A glutamate in a target helix sits at the centre of this site, where a tyrosine and an arginine of the starting binder both reach it. The target is a DUF4160 domain-containing protein from an unclassified Spirosoma, possibly just one domain of it, and the binder is a 92-residue minibinder. All structures and binding outcomes here are computed, and none comes from an experiment.

Target: MPTYFILSAWRYFARSYDLVYEPCHVHAQKGSRKLCKYWVFADGTIELADSKGLTKRELSTISAVISQEIETIKEAYESYCRQNRIAINYKTRRTIR

Starting binder: DENFEEAVERLLKEVLTGDNAILALYALVDVFLREFASSGNQDVDDFVEFFFGNFSEETLEEMMKKLDMSKEELRSALRRKAKAFFKKLRRQ

Folding the sequences together gives this model.
């Protein structure tokens, strides 16, 4: 299971079995009760997928941290995918006319 | 028009006393990266030494306490940001 990094007691990671079927994503977890998931787009922007036990301030901070580390996260994700022969796939935005 | 030393002073204060120490740290690191890179040096370990060398041990300890980070965590964050920054420069 690839951990991207740990920062201030938060673990930023992806679940390896999810990466087979899902686009690039980042979980952030602190302890057993605070967990969230963000989708990663190809352009490096992110979108909250789900959260539990987190305040609005915690989510805002996590979002900013992921954005600051986005190149590290994308490189680690792609390296993992290549090593495991998983197709590299990023979340797709809805088309806007 | 804020120079390097003015920015460092302001952002260090934000790390130590501000509302979000982690975001202040990332801004501080960006300031250090721009200053370091102006010399053309792209060595990640040299950058980490440059960053640590600009603060007393007491200041670093206070920063790490406020950030709830070990020195190893701080070094790792500095390394991650520097690697990404220099990779971007080389692509240009």
């Amino acid at each position: 299971m690839p951990t991207y990094f740990i920062l201030s007691a938060w673990r930023y990671f992806a679940r390896s079995y999810d990466l087979v079927y899902e686009p690039c994503h980042v979980h952030a977890q602190k302890g057993s009760r605070k967990l969230c998931k963000y989708w990663v787009f190809a352009d490096g922007t992110i979108e909250l997928a789900d959260s539990k036990g987190l305040t609005k301030r915690e989510l805002s901070t996590i979002s900013a941290v992921i954005s600051q580390e986005i190149e590290t996260i994308k490189e680690a994700y792609e390296s993992y995918c290549r090593q495991n022969r998983i197709a590299i796939n990023y979340k797709t935005r809805r088309t806007i006319r | 028009d804020e120079n390097f030393e003015e920015a460092v002073e302001r952002l260090l204060k934000e790390v130590l006393t501000g509302d979000n120490a982690i975001l202040a740290l990332y801004a501080l690191v960006d300031v250090f990266l721009r200053e370091f890179a102006s010399s053309g040096n792209q060595d990640v370990d040299d950058f980490v030494e440059f960053f640590f060398g600009n603060f007393s041990e007491e200041t670093l300890e206070e920063m790490m306490k406020k950030l709830d980070m070990s020195k190893e965590e701080l070094r790792s964050a500095l390394r991650r940001k520097a690697k990404a920054f220099f990779k971007k420069l080389r692509r240009q």

Changes are always to the binder. Each mutant is built on and compared with the parent sequence, meaning the best design so far.

Predicted affinity for the target after N20→E + K81→Q: much reduced. In the parent, loop residue N20 hydrogen-bonds to target T61, and K81 in helix 5 to both the side chain and backbone of target Q68. The mutant has no reliable pose, and the two changes cannot be separated here.

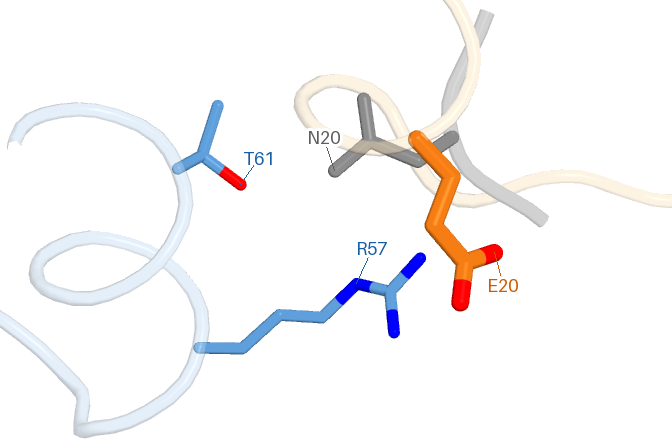
N20→E overlaid on the parent's pose near target R57 and T61, with the old side chain gray, the new one orange and target residues blue. Throughout, dashed lines are the polar contacts of just the one model drawn; the text goes by what most predictions agree on, which may be fewer bonds.

Once I22→V + K83→R + A84→V is made, the modelled interaction is strengthened. Position 22 in helix 2 only grazes target L7, S8 and V65, before and after. In helix 5, R83 forms a salt bridge to target E75 that lysine did not, and V84 rests against target E71, which alanine hardly reached. These contacts plausibly explain the gain, and all three changes are kept.

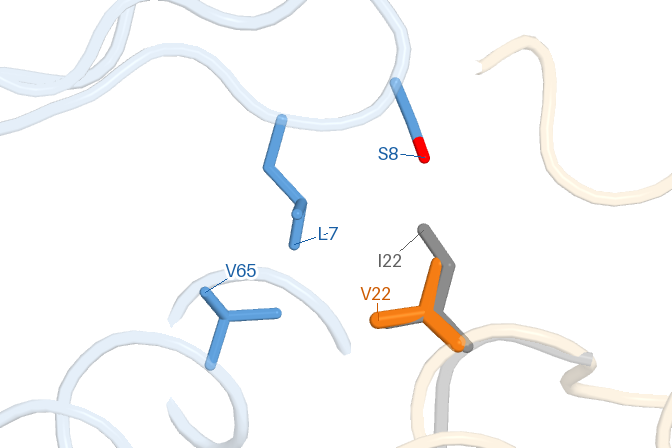
I22→V beside target L7, S8 and V65.

Swapped into the parent sequence, L23→I + E35→K + K81→Q severely impairs predicted binding. The binder docks differently: position 23 in helix 2 leaves target A64 for I86, and position 81 leaves target Q68 to lie against and hydrogen-bond with Y17. Position 35 has no lasting contact either way.

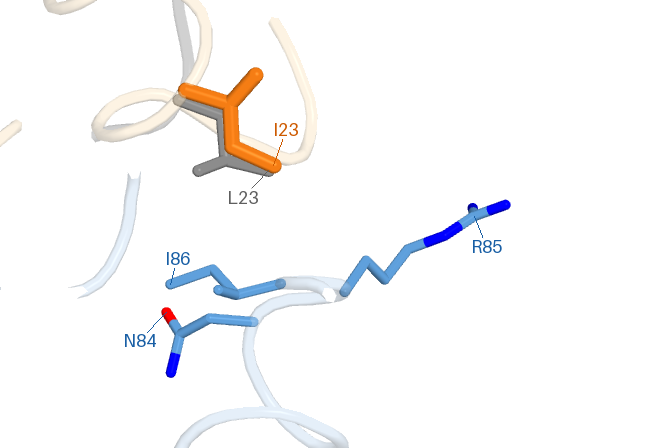
L23→I near target N84, R85 and I86, with the parent overlaid on the mutant's pose.

If K81→Q is made alone, binding is expected to be far poorer. No dependable pose remains, so this change could account for both earlier losses. Glutamine can hydrogen-bond, but it is shorter than lysine and uncharged, which probably suits the carbonyl oxygens of target Q68 less well.

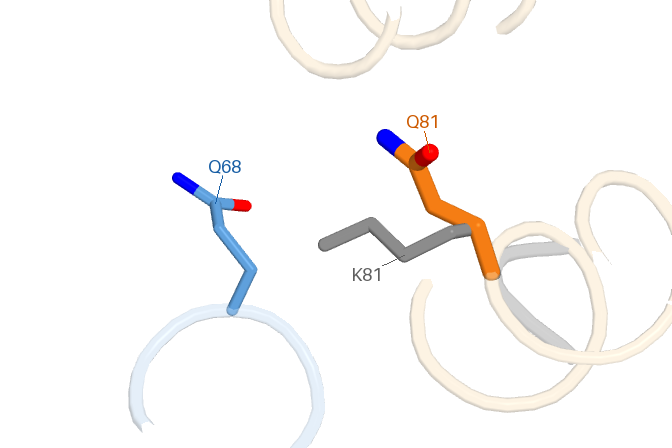
K81→Q overlaid on the parent's pose at target Q68.

In the N20→E mutant, predicted recognition of the target is far poorer than in the parent sequence. The model cannot place this binder with confidence either. Asparagine can donate or accept a hydrogen bond at target T61, whereas the longer, charged glutamate can only accept.

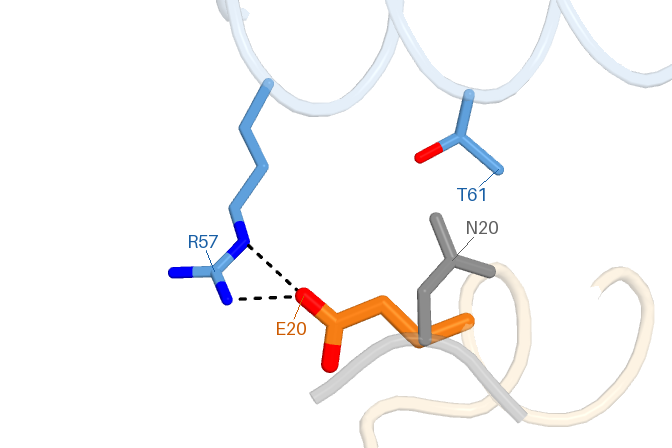
N20→E near target R57 and T61.

Computed affinity after D68→E + M69→V: improved. In this binder loop, D68 only brushes target S8 and A9, while the longer E68 reaches a salt bridge with target K30. Binder M69 lies against target L7, and its smaller replacement against S8. Either change may be responsible, and both carry forward.

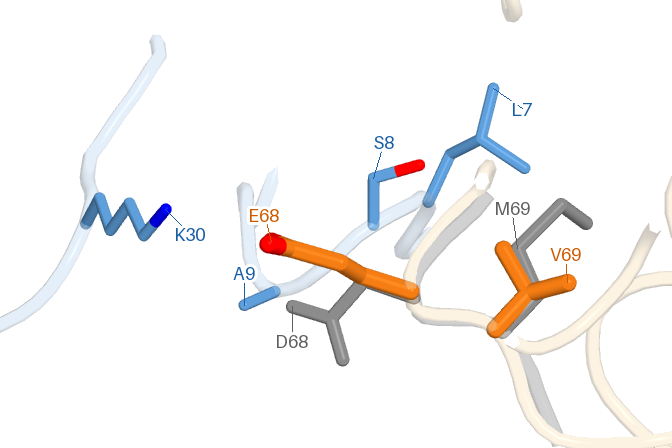
D68→E + M69→V beside target L7, S8, A9 and K30.

Once K81→Q is made in this updated parent, the predicted interaction is again badly undermined. No credible pose emerges, so the altered loop does not appear to compensate for losing lysine's hydrogen bonds to target Q68.

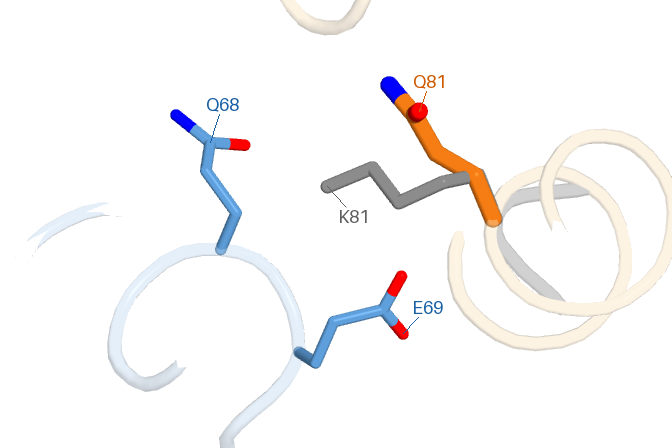
K81→Q overlaid on the parent's pose near target Q68 and E69.

Introduced into the parent sequence, N20→R + Y26→S + V84→I greatly impairs modelled binding. The complex is too uncertain to read new contacts from. In the parent, Y26 of helix 2 nestles against target L7, V65, Q68 and E69 and hydrogen-bonds to E69. Serine keeps a hydroxyl but lacks the ring's reach and surface, a likely cost, although the contacts with target T61 and E71 are also at stake.

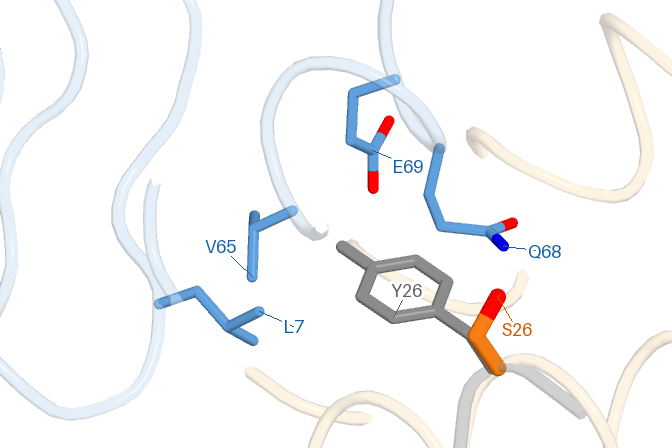
Y26→S overlaid on the parent's pose among target L7, V65, Q68 and E69.

If N20→E is made in the current parent, predicted binding is poorer. E20 trades the hydrogen bond to target T61 for a salt bridge with R57, and binder D19 shifts from its backbone hydrogen bond with R57 to lie against T61. Farther off, binder E68 loses target K30, and K81 loses the backbone of target Q68. The new charge pair seems to come at the expense of the wider fit.

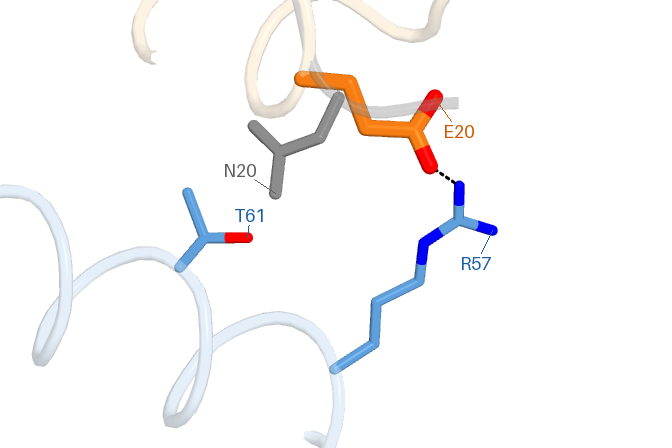
N20→E beside target R57 and T61.

In the T17→E + L23→I + F52→L mutant, computed recognition is improved over the parent sequence. I23 sits against target A64 as leucine did, and positions 17 (helix 1) and 52 (helix 3) make no persistent contact before or after. The contacts do not explain the gain, but isoleucine is evidently compatible with this pose. All three changes stay.

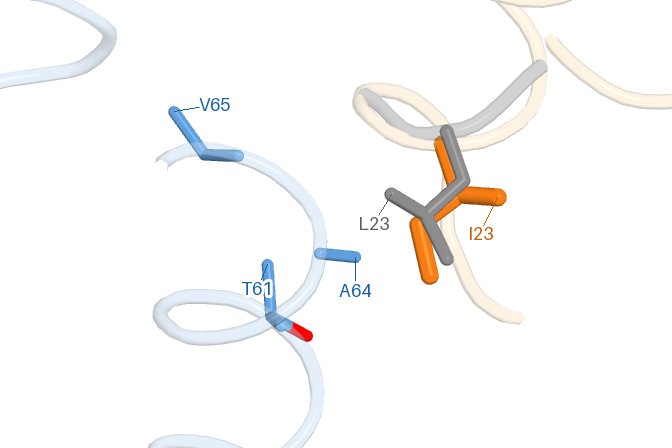
L23→I beside target T61, A64 and V65.

Predicted affinity after L12→A + N20→E: reduced. Position 12 in helix 1 does not engage the target in either form. E20 keeps the hydrogen bond to target T61 and pairs with R57, as does binder D19, while V22 settles against target L7 and V65. These added contacts do not account for a loss, and shrinking L12 may cost some internal packing.

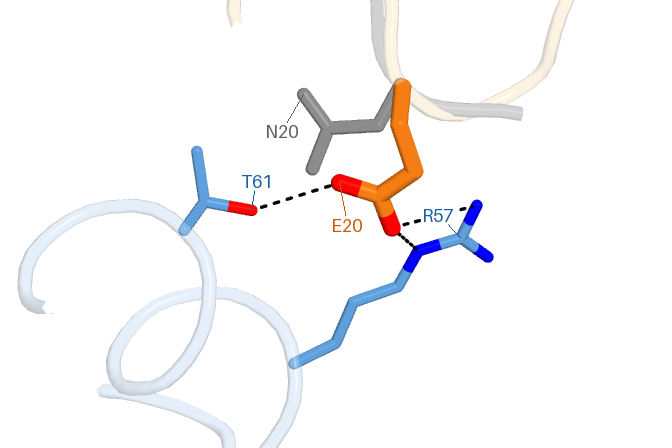
N20→E next to target R57 and T61.

Once V8→A + N20→E + D46→N is made, the modelled interaction is weakened. None of the three new side chains holds a contact, so position 20 gives up its bond to target T61. Binder E17 picks up a salt bridge with target R57, but Y26 slips off target V65.

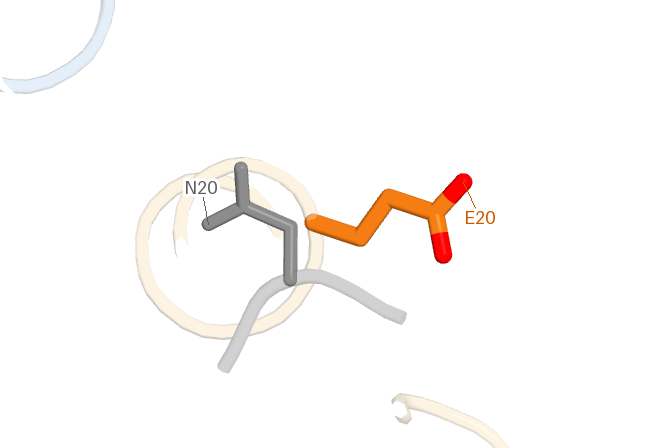
N20→E with the parent overlaid on the mutant's pose and no target residue close enough to draw.

Placed in the parent sequence, N20→K + V22→Y + Y26→A sharply impairs predicted binding. No trustworthy pose is found. Alanine removes the ring and hydroxyl that meet target L7, V65, Q68 and E69, and a tyrosine at 22 may crowd a spot where valine already skims the target. Losing N20 may contribute too.

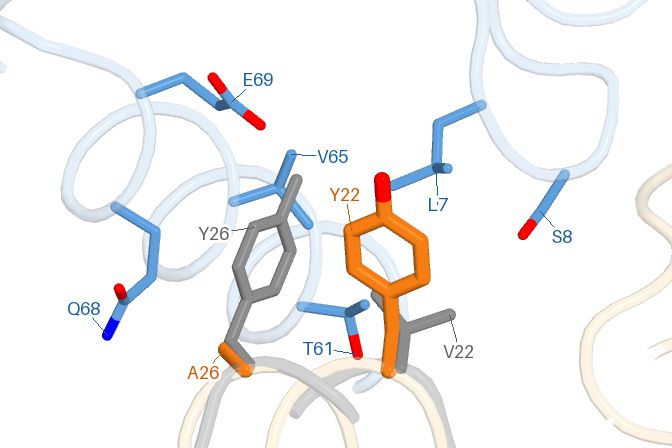
V22→Y + Y26→A overlaid on the parent's pose near target L7, S8, T61, V65, Q68 and E69.

If I23→V + R80→Y + K81→E is made, binding is expected to be much poorer. The binder's placement becomes uncertain. In the parent, R80 of helix 5 lies along target F5, E69 and T72 and forms a salt bridge with E69, which tyrosine cannot do. E81 would bring a negative charge to the carbonyls of target Q68, and V23 offers target A64 less surface. Any of these could contribute.

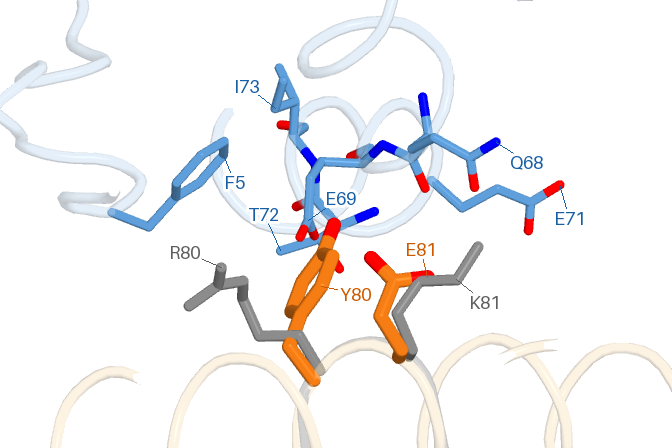
R80→Y + K81→E overlaid on the parent's pose near target F5, Q68, E69, E71 and T72.

In the D46→N mutant, predicted recognition is improved over the parent sequence. This helix 3 position has no stable target contact with either residue, so removing the charge may act indirectly. The change is kept, and its earlier appearance in a weaker mutant probably reflects V8→A or N20→E.

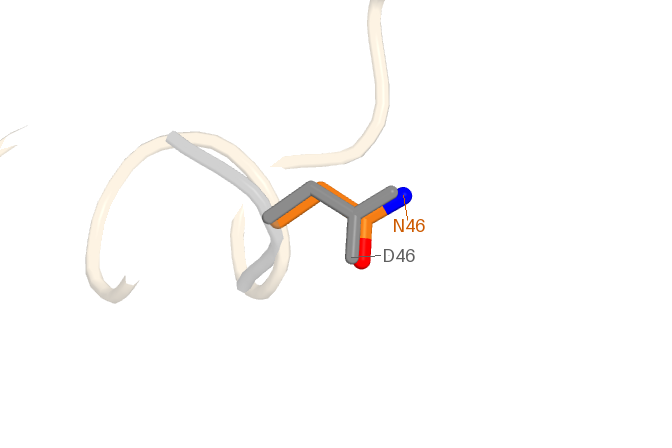
D46→N, with no target residue close enough to draw.

Computed affinity after K13→R + D19→E + K81→R: reduced. Position 13 stays out of the interface, and E19 loses the backbone hydrogen bond that D19 makes to target R57. R81 still bonds to the backbone of target Q68 but no longer to its side chain. Either loss could matter.

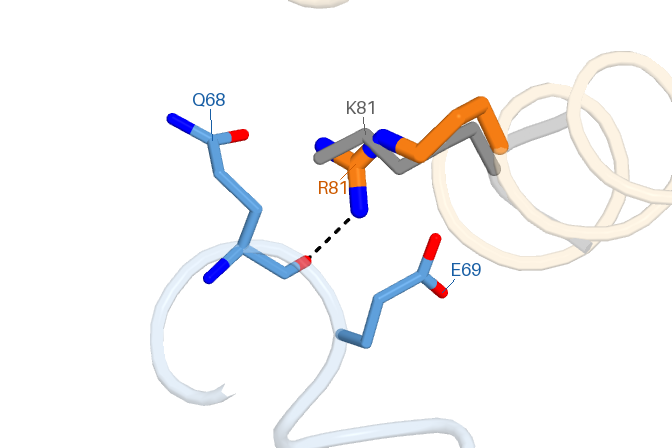
K81→R beside target Q68 and E69.

Once N20→L + Y26→R + E68→S is made, the predicted interaction is severely undermined. There is no convincing pose. Leucine's side chain cannot hydrogen-bond to target T61, and serine lacks glutamate's charge and reach toward target K30. Arginine could in principle pair with target E69, but is probably a poor substitute for a ring against L7 and V65.

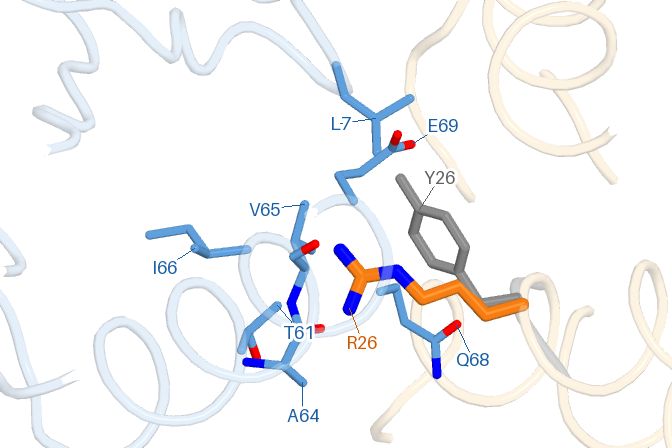
Y26→R overlaid on the parent's pose near target L7, V65, Q68 and E69.

The best design overall is the D46→N mutant, which also carries T17→E + I22→V + L23→I + F52→L + D68→E + M69→V + K83→R + A84→V. It is predicted to bind far better than the starting binder, with a confidently modelled interface.

Best design: DENFEEAVERLLKEVLEGDNAVIALYALVDVFLREFASSGNQDVDNFVEFFLGNFSEETLEEMMKKLEVSKEELRSALRRKARVFFKKLRRQ

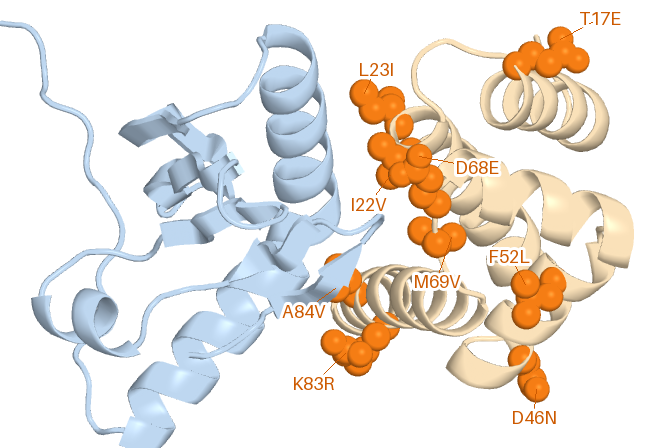
The whole final complex, with the target pale blue, the binder pale orange and side chains that differ from the start as orange spheres.

For this target, the predictions favor lysine at binder position 81, donating hydrogen bonds to target Q68, and a short, neutral asparagine at 20, facing target T61. Single changes support both. They also favor Y26 against target L7, V65, Q68 and E69, and R80 along target F5, E69 and T72, although these two are only replaced in combination with other changes.

Around that core, the favored design has compact nonpolar side chains: I23 on target A64, V69 on target S8 and V84 on target E71. Binder K87 pairs with target E75, K88 lies against target E71, and D19 and L67 make backbone hydrogen bonds with target R57 and S8. The salt bridges that R83 and binder E68 form when introduced do not persist in the final model, so they look secondary.

The predictions argue against glutamine at 81 and against glutamate at 20, even when it pairs with target R57. More tentatively, they disfavor removing the ring at 26 or the positive charge at 80.